# Antibody side chains against a silkworm fatty-acid binding protein

The surface covered by this antibody Fv was a patch of helix, strands and connecting loops on a cytosolic fatty-acid binding protein domain from Bombyx mori. All structures and binding effects here were computed, and confirming them would take experiments.

Target: MSFLGKKYTFDRGENFDEFLKLIGLPEDQIQKHFQFKPTTTLIKEGDKYKIITVHNDDTKETVFESGVPFDETIDGGLKLKTTYTVDGNTVTQVIEHPNGNTTFKREYSDTELKVTITAENWDGTAYQYYNA

Starting Fv: VH: QVQLVQSGAEVKKPGASVKVSCKAFGYTFTKAMIHWVRQAPGQGLEWVGWIIGSNGNTRYAQKFQGRVTMTRDTSISTAYMELSRLRSDDTAVYYCARDESILLGYYFDYWGQGTMVTVSS VL: DIQMTQSPSSVSASVGDRVTIACQASQSTGNVLNWYQQRPGKAPQLLIYKATDLHSGVPSRFSGSGSGTDFTLTINSLQPEDFATYYCQQGFDEPLTFGGGTKLEIK

This is the structural model for those sequences.
């Protein structure tokens, strides 16, 4: 699979600032979020996967098994039940919350990563685009 | 303007039940959850549980499990809390509070005015 | 369950004073720690959420700090309307729990 191990660099978002407002980020933190372009890489290690994201010199690594829920630490230290599902070139992350689940759908190609962000009880959709 | 308006004070005998209402204004009721919090006279705050506006799912603090039932009616943007088998130590002001949080933790941004429930023989 | 301990339980202060109130959790809450003000006979009102973020309309003389288990609410230049009871609350793990409160009284 040509997308594994490939580094994707953030290019642009659509409606992503509205998503950040929805989840409660203050306006000044929303502005700071756009000052630096994150990079992300998906690695397969045996039966598990690892997503490595580097943003503003901070590195986050998330290890998961496809379809197996676990407690993922979200921004602010909150732990939420999360399931990543790998299907071909698509990795879908569902984060459970009592007030509605949030979904990050990652579609990988040789040249682009498209992330589609939706949430229950939100009428909008947000997008992030990364280039290889 | 977000506002939560609760039903009036209640006086009950031990063993009875009470049902408190909380009517929401100024936001889309189905996009948030309602928490219930109580405060005994001269005491601090105690979380009772929550109900999801959209689907009616609930979670109760273990202390109240089996005695509390939370419901809602989306057609009138109203949440309810019913507490059964009342005891004198259930005497408290009962508050409803809104929580619109997703991913960033739970916090109560708007509160109802409170409903005093007095349990005495 | 995460127990929340506030200190002091009460404080006497004068208008214009700087007041600090401490809140300690029995185990980590990350930054999911909230502060409420309750005036006598009234419902609580949100002041600060996520340890440091001011709720809409809250004066800048209020500030919050800390993470994990140790948190502080600070009121700079105390005003007459600030005499109330203050509660911390962790929103990290159920059951959601409050500190015992700190009553701020006029000296």

Numbering ran sequentially along each chain, without an antibody scheme. Each mutant was built from, and compared with, the incumbent: the best design up to that point.

## CDR-L1 and CDR-H2

Light-chain Asn31Phe was predicted to bind far better. The asparagine in CDR-L1 had only grazed target Gly76, whereas the ring lay against target Leu25, Pro26, Asp75 and Gly76, probably bridging the two segments with its broad nonpolar face. Heavy-chain Leu103 and Leu104 also reached target Ile74. This mutant became the incumbent.

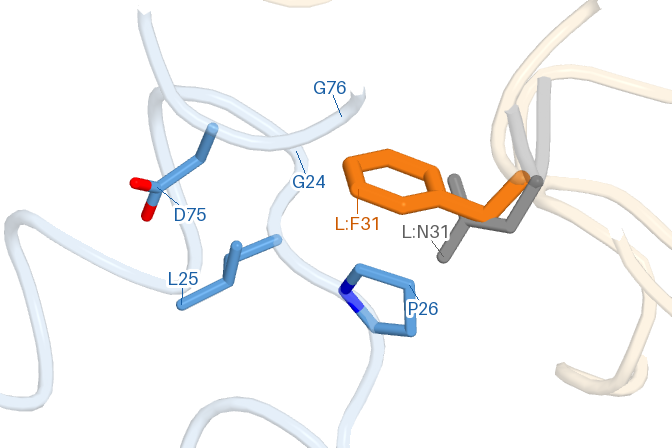
Light-chain Asn31Phe, with the old side chain (gray) overlaid on the new (orange) near target Leu25, Pro26, Asp75 and Gly76 (blue). Only one of the repeated predictions is pictured each time, with dashes for its possible hydrogen bonds; the discussion ignores those that don't recur across predictions.

Heavy-chain Ser54Asn was computed to be unfavorable. The CDR-H2 serine had brushed target Asn121, and the longer amide found no lasting partner. So small a contact change hardly explained the result. Serine stayed.

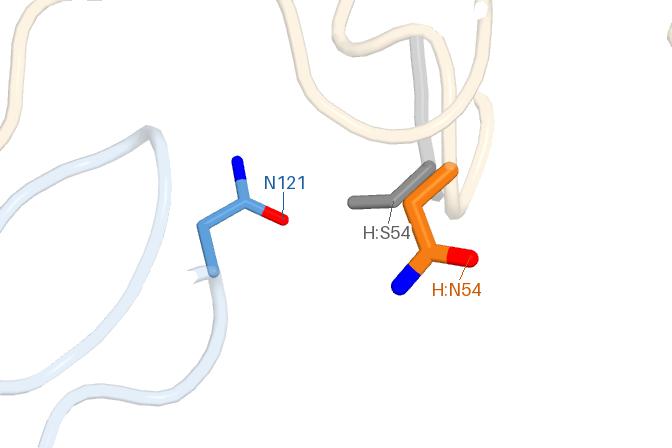
Heavy-chain Ser54Asn beside target Asn121.

## CDR-H3 and the surrounding loops

Together, heavy-chain Thr30Leu and Leu104Tyr and light-chain Asp53Ile were predicted to be tolerated, with no real gain, and were not kept. Heavy-chain Leu104 had touched target Ile23, Leu25, Ile74, Asp75 and Leu78; tyrosine retained only Leu78. The light-chain isoleucine traded a hydrogen bond to target Glu27 for packing against Gly24 and Pro26, while heavy-chain position 30 remained peripheral. Gains and losses may have cancelled.

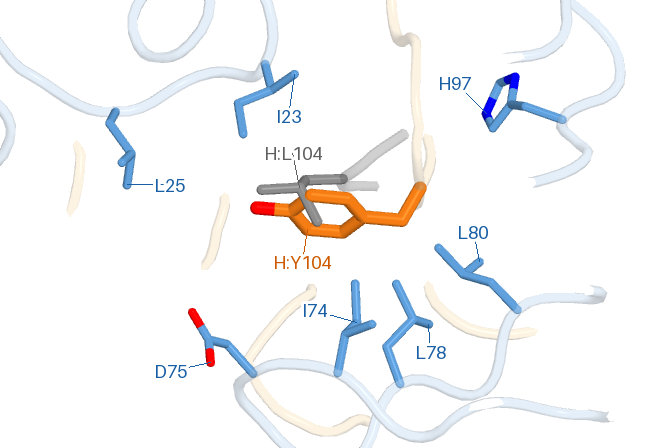
Heavy-chain Leu104Tyr among target Ile23, Leu25, Ile74, Asp75 and Leu78.

The combination of heavy-chain Ile102Met and Tyr106Trp with light-chain Phe31Met was predicted to be severely damaging. In the incumbent, the isoleucine rested on target Leu22 and Ile23, the tyrosine skimmed His97 and Pro98, and the phenylalanine spanned Pro26 and Gly76. The mutant could not be placed reliably on the target, so its contacts were unknown and no single mutation could be blamed.

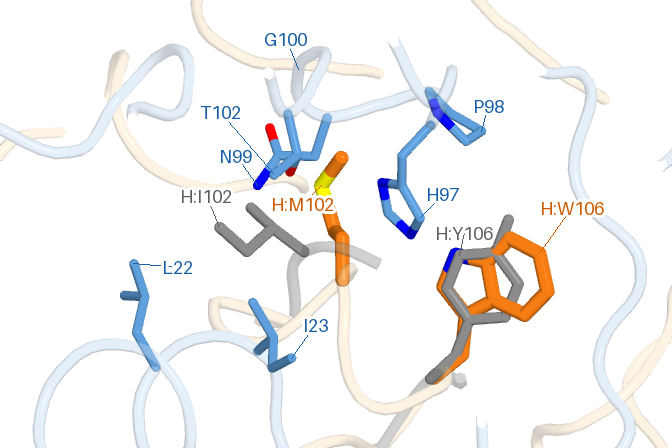
Heavy-chain Ile102Met and Tyr106Trp overlaid on the incumbent's pose, near target Leu22, Ile23, His97 and Pro98.

A mutant carrying heavy-chain Thr30Gln, Met33Asn and Ser54Leu was predicted to bind far worse, and it too lacked a trustworthy pose. Heavy-chain Met33 had leaned on target Asn99, while the other two residues merely brushed Asn121. Losing the methionine's packing was a plausible cause, but it was never tested alone.

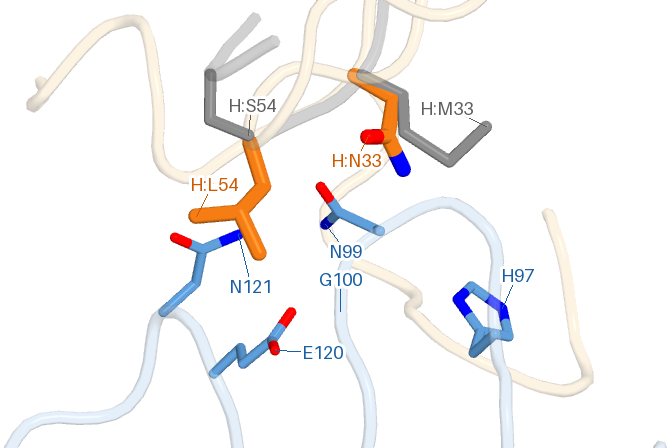
Heavy-chain Ser54Leu and Met33Asn overlaid on the incumbent's pose, near target Asn99 and Asn121.

## The light-chain loops and the target's Pro98 loop

Light-chain Asp53Thr was predicted to be advantageous and was carried forward. This CDR-L2 position gave up its hydrogen bond to the target Glu27 backbone for faint contact with Pro26. Elsewhere, light-chain Lys50 gained a hydrogen bond to the target Ile23 backbone, heavy-chain Gly105 gained one to target His97, and heavy-chain Tyr106 settled against target Pro98, although some other packing was lost. The benefit may have been indirect, or may have come from removing a negative charge near target Glu27.

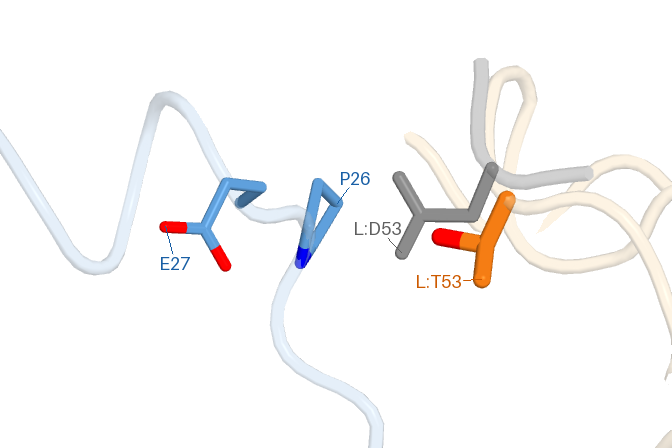
Light-chain Asp53Thr beside target Pro26 and Glu27.

Heavy-chain Ile52Val and Ser101Thr with light-chain Thr29Ile were computed to be favorable, and all three entered the incumbent. The new threonine preserved a backbone hydrogen bond to target Asn99 and added packing against His97, plausibly through its extra methyl group. The valine still met target Pro98, now joined by heavy-chain Met33, and the light-chain isoleucine just reached target Gly76. The credit belonged to the set.

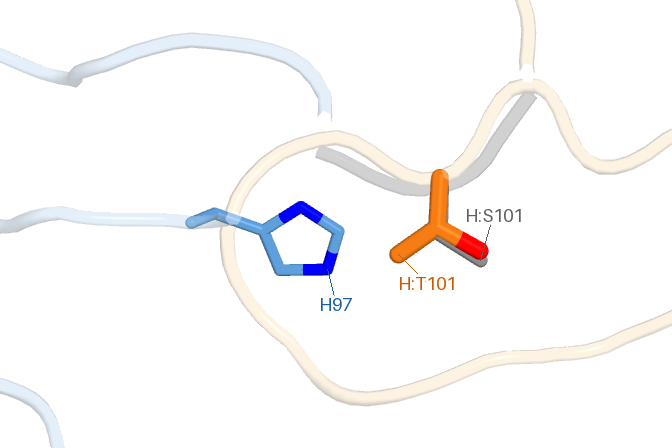
Heavy-chain Ser101Thr beside target His97.

Light-chain Lys50Gln was predicted to bind much worse. Lysine had hydrogen-bonded to the target Ile23 backbone and lain against Gly24; glutamine touched Pro26 instead. Heavy-chain Thr101 and Gly105 also lost hold of target His97. A long, positively charged donor suits exposed carbonyls at a helix end, which may be how lysine helped seat the antibody.

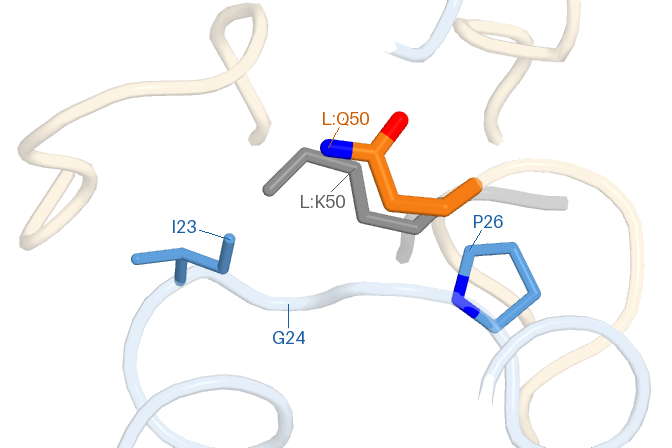
Light-chain Lys50Gln near target Ile23, Gly24 and Pro26.

In CDR-L3, light-chain Phe92Asn was computed to be unfavorable. The ring had covered target Gly77 and Leu78, while asparagine offered a hydrogen bond to the Gly77 backbone. Heavy-chain Leu103 and Leu104 both slipped off target Ile74. The polar contact apparently could not repay the lost nonpolar packing.

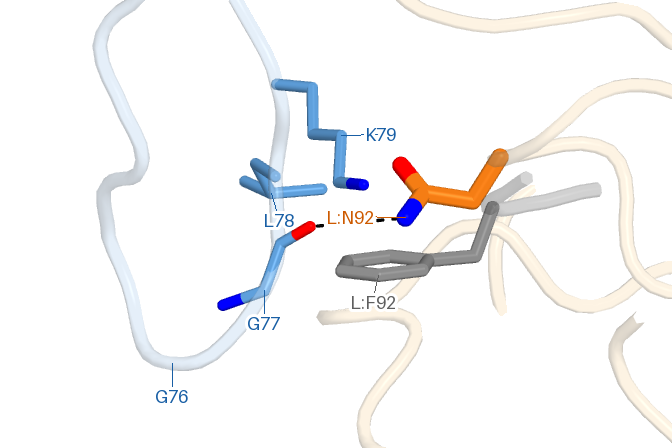
Light-chain Phe92Asn near target Gly77 and Leu78.

## Along CDR-H3 and across to CDR-L1

Heavy-chain Leu103Phe was predicted to be damaging. Leucine had nestled among target Ile23, Ile74 and Ile95. The ring lost Ile74 but additionally reached target Phe19, Leu80, Thr102 and Phe104. Meanwhile, heavy-chain Leu104 lost its packing against target Ile23 and Ile74, suggesting that the bulkier residue made its contacts at a neighbor's expense.

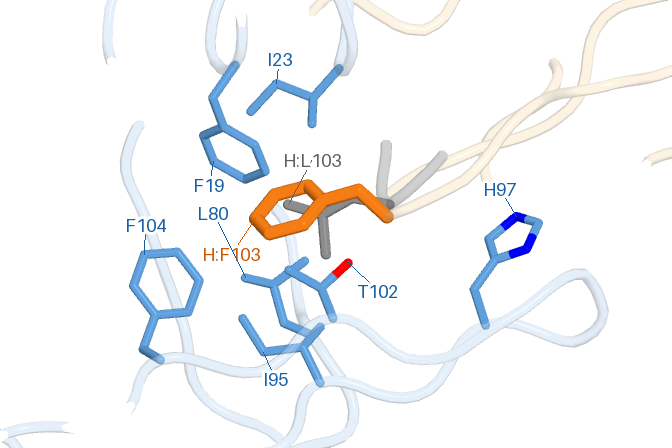
Heavy-chain Leu103Phe among target Phe19, Ile23, Leu80, Ile95 and Phe104.

Heavy-chain Phe108Leu was computed to be neutral. Neither side chain made lasting contact with the target, consistent with a position outside the interface. The incumbent stood.

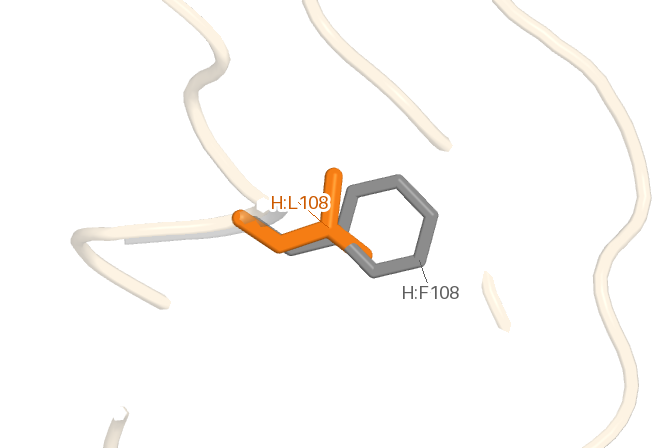
Heavy-chain Phe108Leu, with no target residue near enough to draw.

Heavy-chain Glu100Val was predicted to be tolerated, without improvement, and was left behind. Both residues only skimmed target Asn99, so the charge seemed to matter little there.

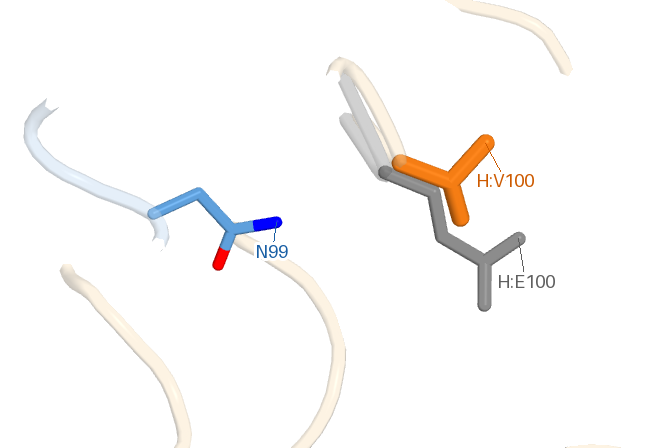
Heavy-chain Glu100Val beside target Asn99.

On its own, heavy-chain Ile102Met was predicted to bind worse. Methionine kept target Leu22 and extended to Ala119 and Asn121, but heavy-chain Thr101 lost target His97, and heavy-chain Leu103 and Leu104 lost target Ile74. The stiffer, branched isoleucine may have held the loop in a better shape.

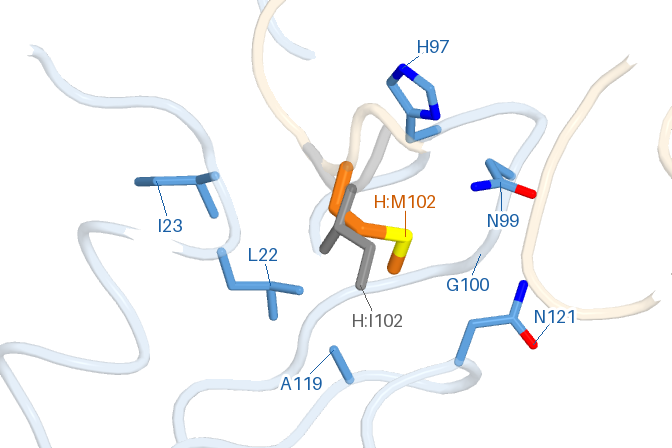
Heavy-chain Ile102Met near target Leu22, Ala119 and Asn121.

Heavy-chain Leu104Ile with light-chain Gly30Ser and Phe31Tyr was computed to be unfavorable. Isoleucine kept target Leu78 but lost Ile23 and Ile74. Serine pressed against target Gly76, while tyrosine retained only Pro26 from the phenylalanine's broad footprint. Either the altered branching or the ring's new hydroxyl could have disturbed the fit, but the mutations were not separated.

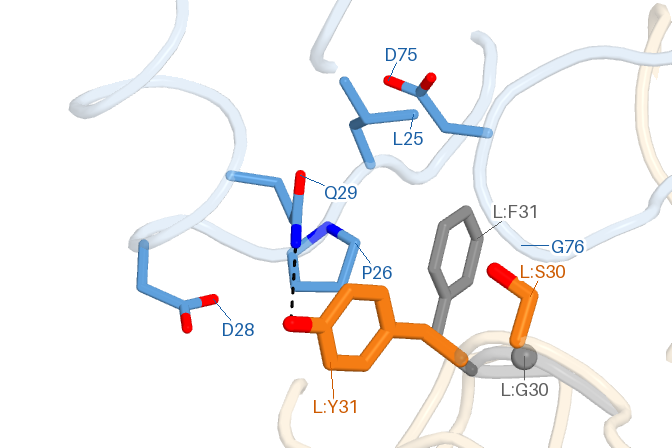
Light-chain Phe31Tyr and Gly30Ser near target Leu25, Pro26, Gln29, Asp75 and Gly76.

With heavy-chain Leu103Ile, binding was predicted to worsen. The isomer kept target Ile23 but exchanged Ile74 and Ile95 for Leu80 and Thr102, and heavy-chain Thr101 and Gly105 came away from target His97. Taken with the phenylalanine mutant, this suggested that the pocket selected for shape as well as hydrophobicity.

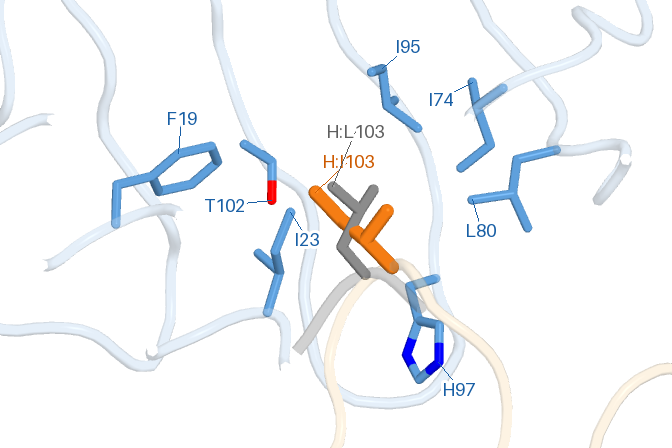
Heavy-chain Leu103Ile among target Ile23, Ile74, Leu80, Ile95 and Thr102.

Heavy-chain Ala32Leu and Leu104Arg with light-chain Ile29Val were predicted to be strongly damaging. Arginine formed a salt bridge with target Asp75 and a hydrogen bond to the Ile23 backbone, but lacked leucine's packing against Ile74 and Leu78. The other two positions still only grazed target Asn99 and Gly76, respectively. Placing a charge in a greasy site was the likeliest cost, though it was not isolated.

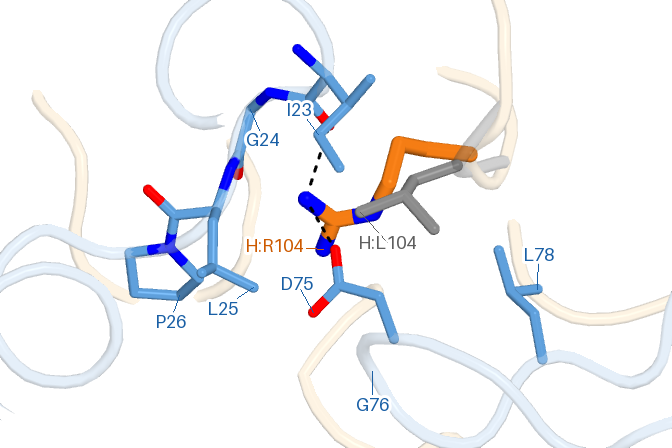
Heavy-chain Leu104Arg near target Ile23, Asp75 and Leu78.

## The whole interface

The best design carried light-chain Thr29Ile, Asn31Phe and Asp53Thr with heavy-chain Ile52Val and Ser101Thr. It was predicted to bind far better than the start, with a confidently modelled interface.

Final Fv: VH: QVQLVQSGAEVKKPGASVKVSCKAFGYTFTKAMIHWVRQAPGQGLEWVGWIVGSNGNTRYAQKFQGRVTMTRDTSISTAYMELSRLRSDDTAVYYCARDETILLGYYFDYWGQGTMVTVSS VL: DIQMTQSPSSVSASVGDRVTIACQASQSIGFVLNWYQQRPGKAPQLLIYKATTLHSGVPSRFSGSGSGTDFTLTINSLQPEDFATYYCQQGFDEPLTFGGGTKLEIK

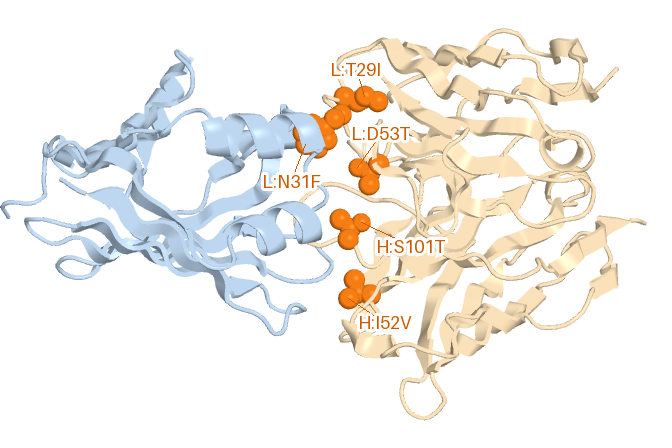
The final complex, with the target pale blue, the antibody pale orange and the side chains that differ from the start as orange spheres.

The predictions favored an aliphatic CDR-H3 tip: heavy-chain Ile102 on target Leu22, and heavy-chain Leu103 and Leu104 among target Ile23, Ile74, Leu78 and Ile95. Around it, they favored phenylalanines at light-chain positions 31 and 92, light-chain Lys50 bonding to the target backbone, and threonine over aspartate at light-chain position 53. Heavy-chain Met33, Trp50, Val52, Thr101, Gly105 and Tyr106 cradled target His97 to Asn99, and heavy-chain Lys31 paired with target Asp123, though none of these was varied alone.

The predictions argued against enlarging or rebranching the tip residues, and against putting an amide at light-chain positions 31, 50 or 92 or heavy-chain position 54. Extra contacts at one residue were a poor guide when its neighbors lost their own.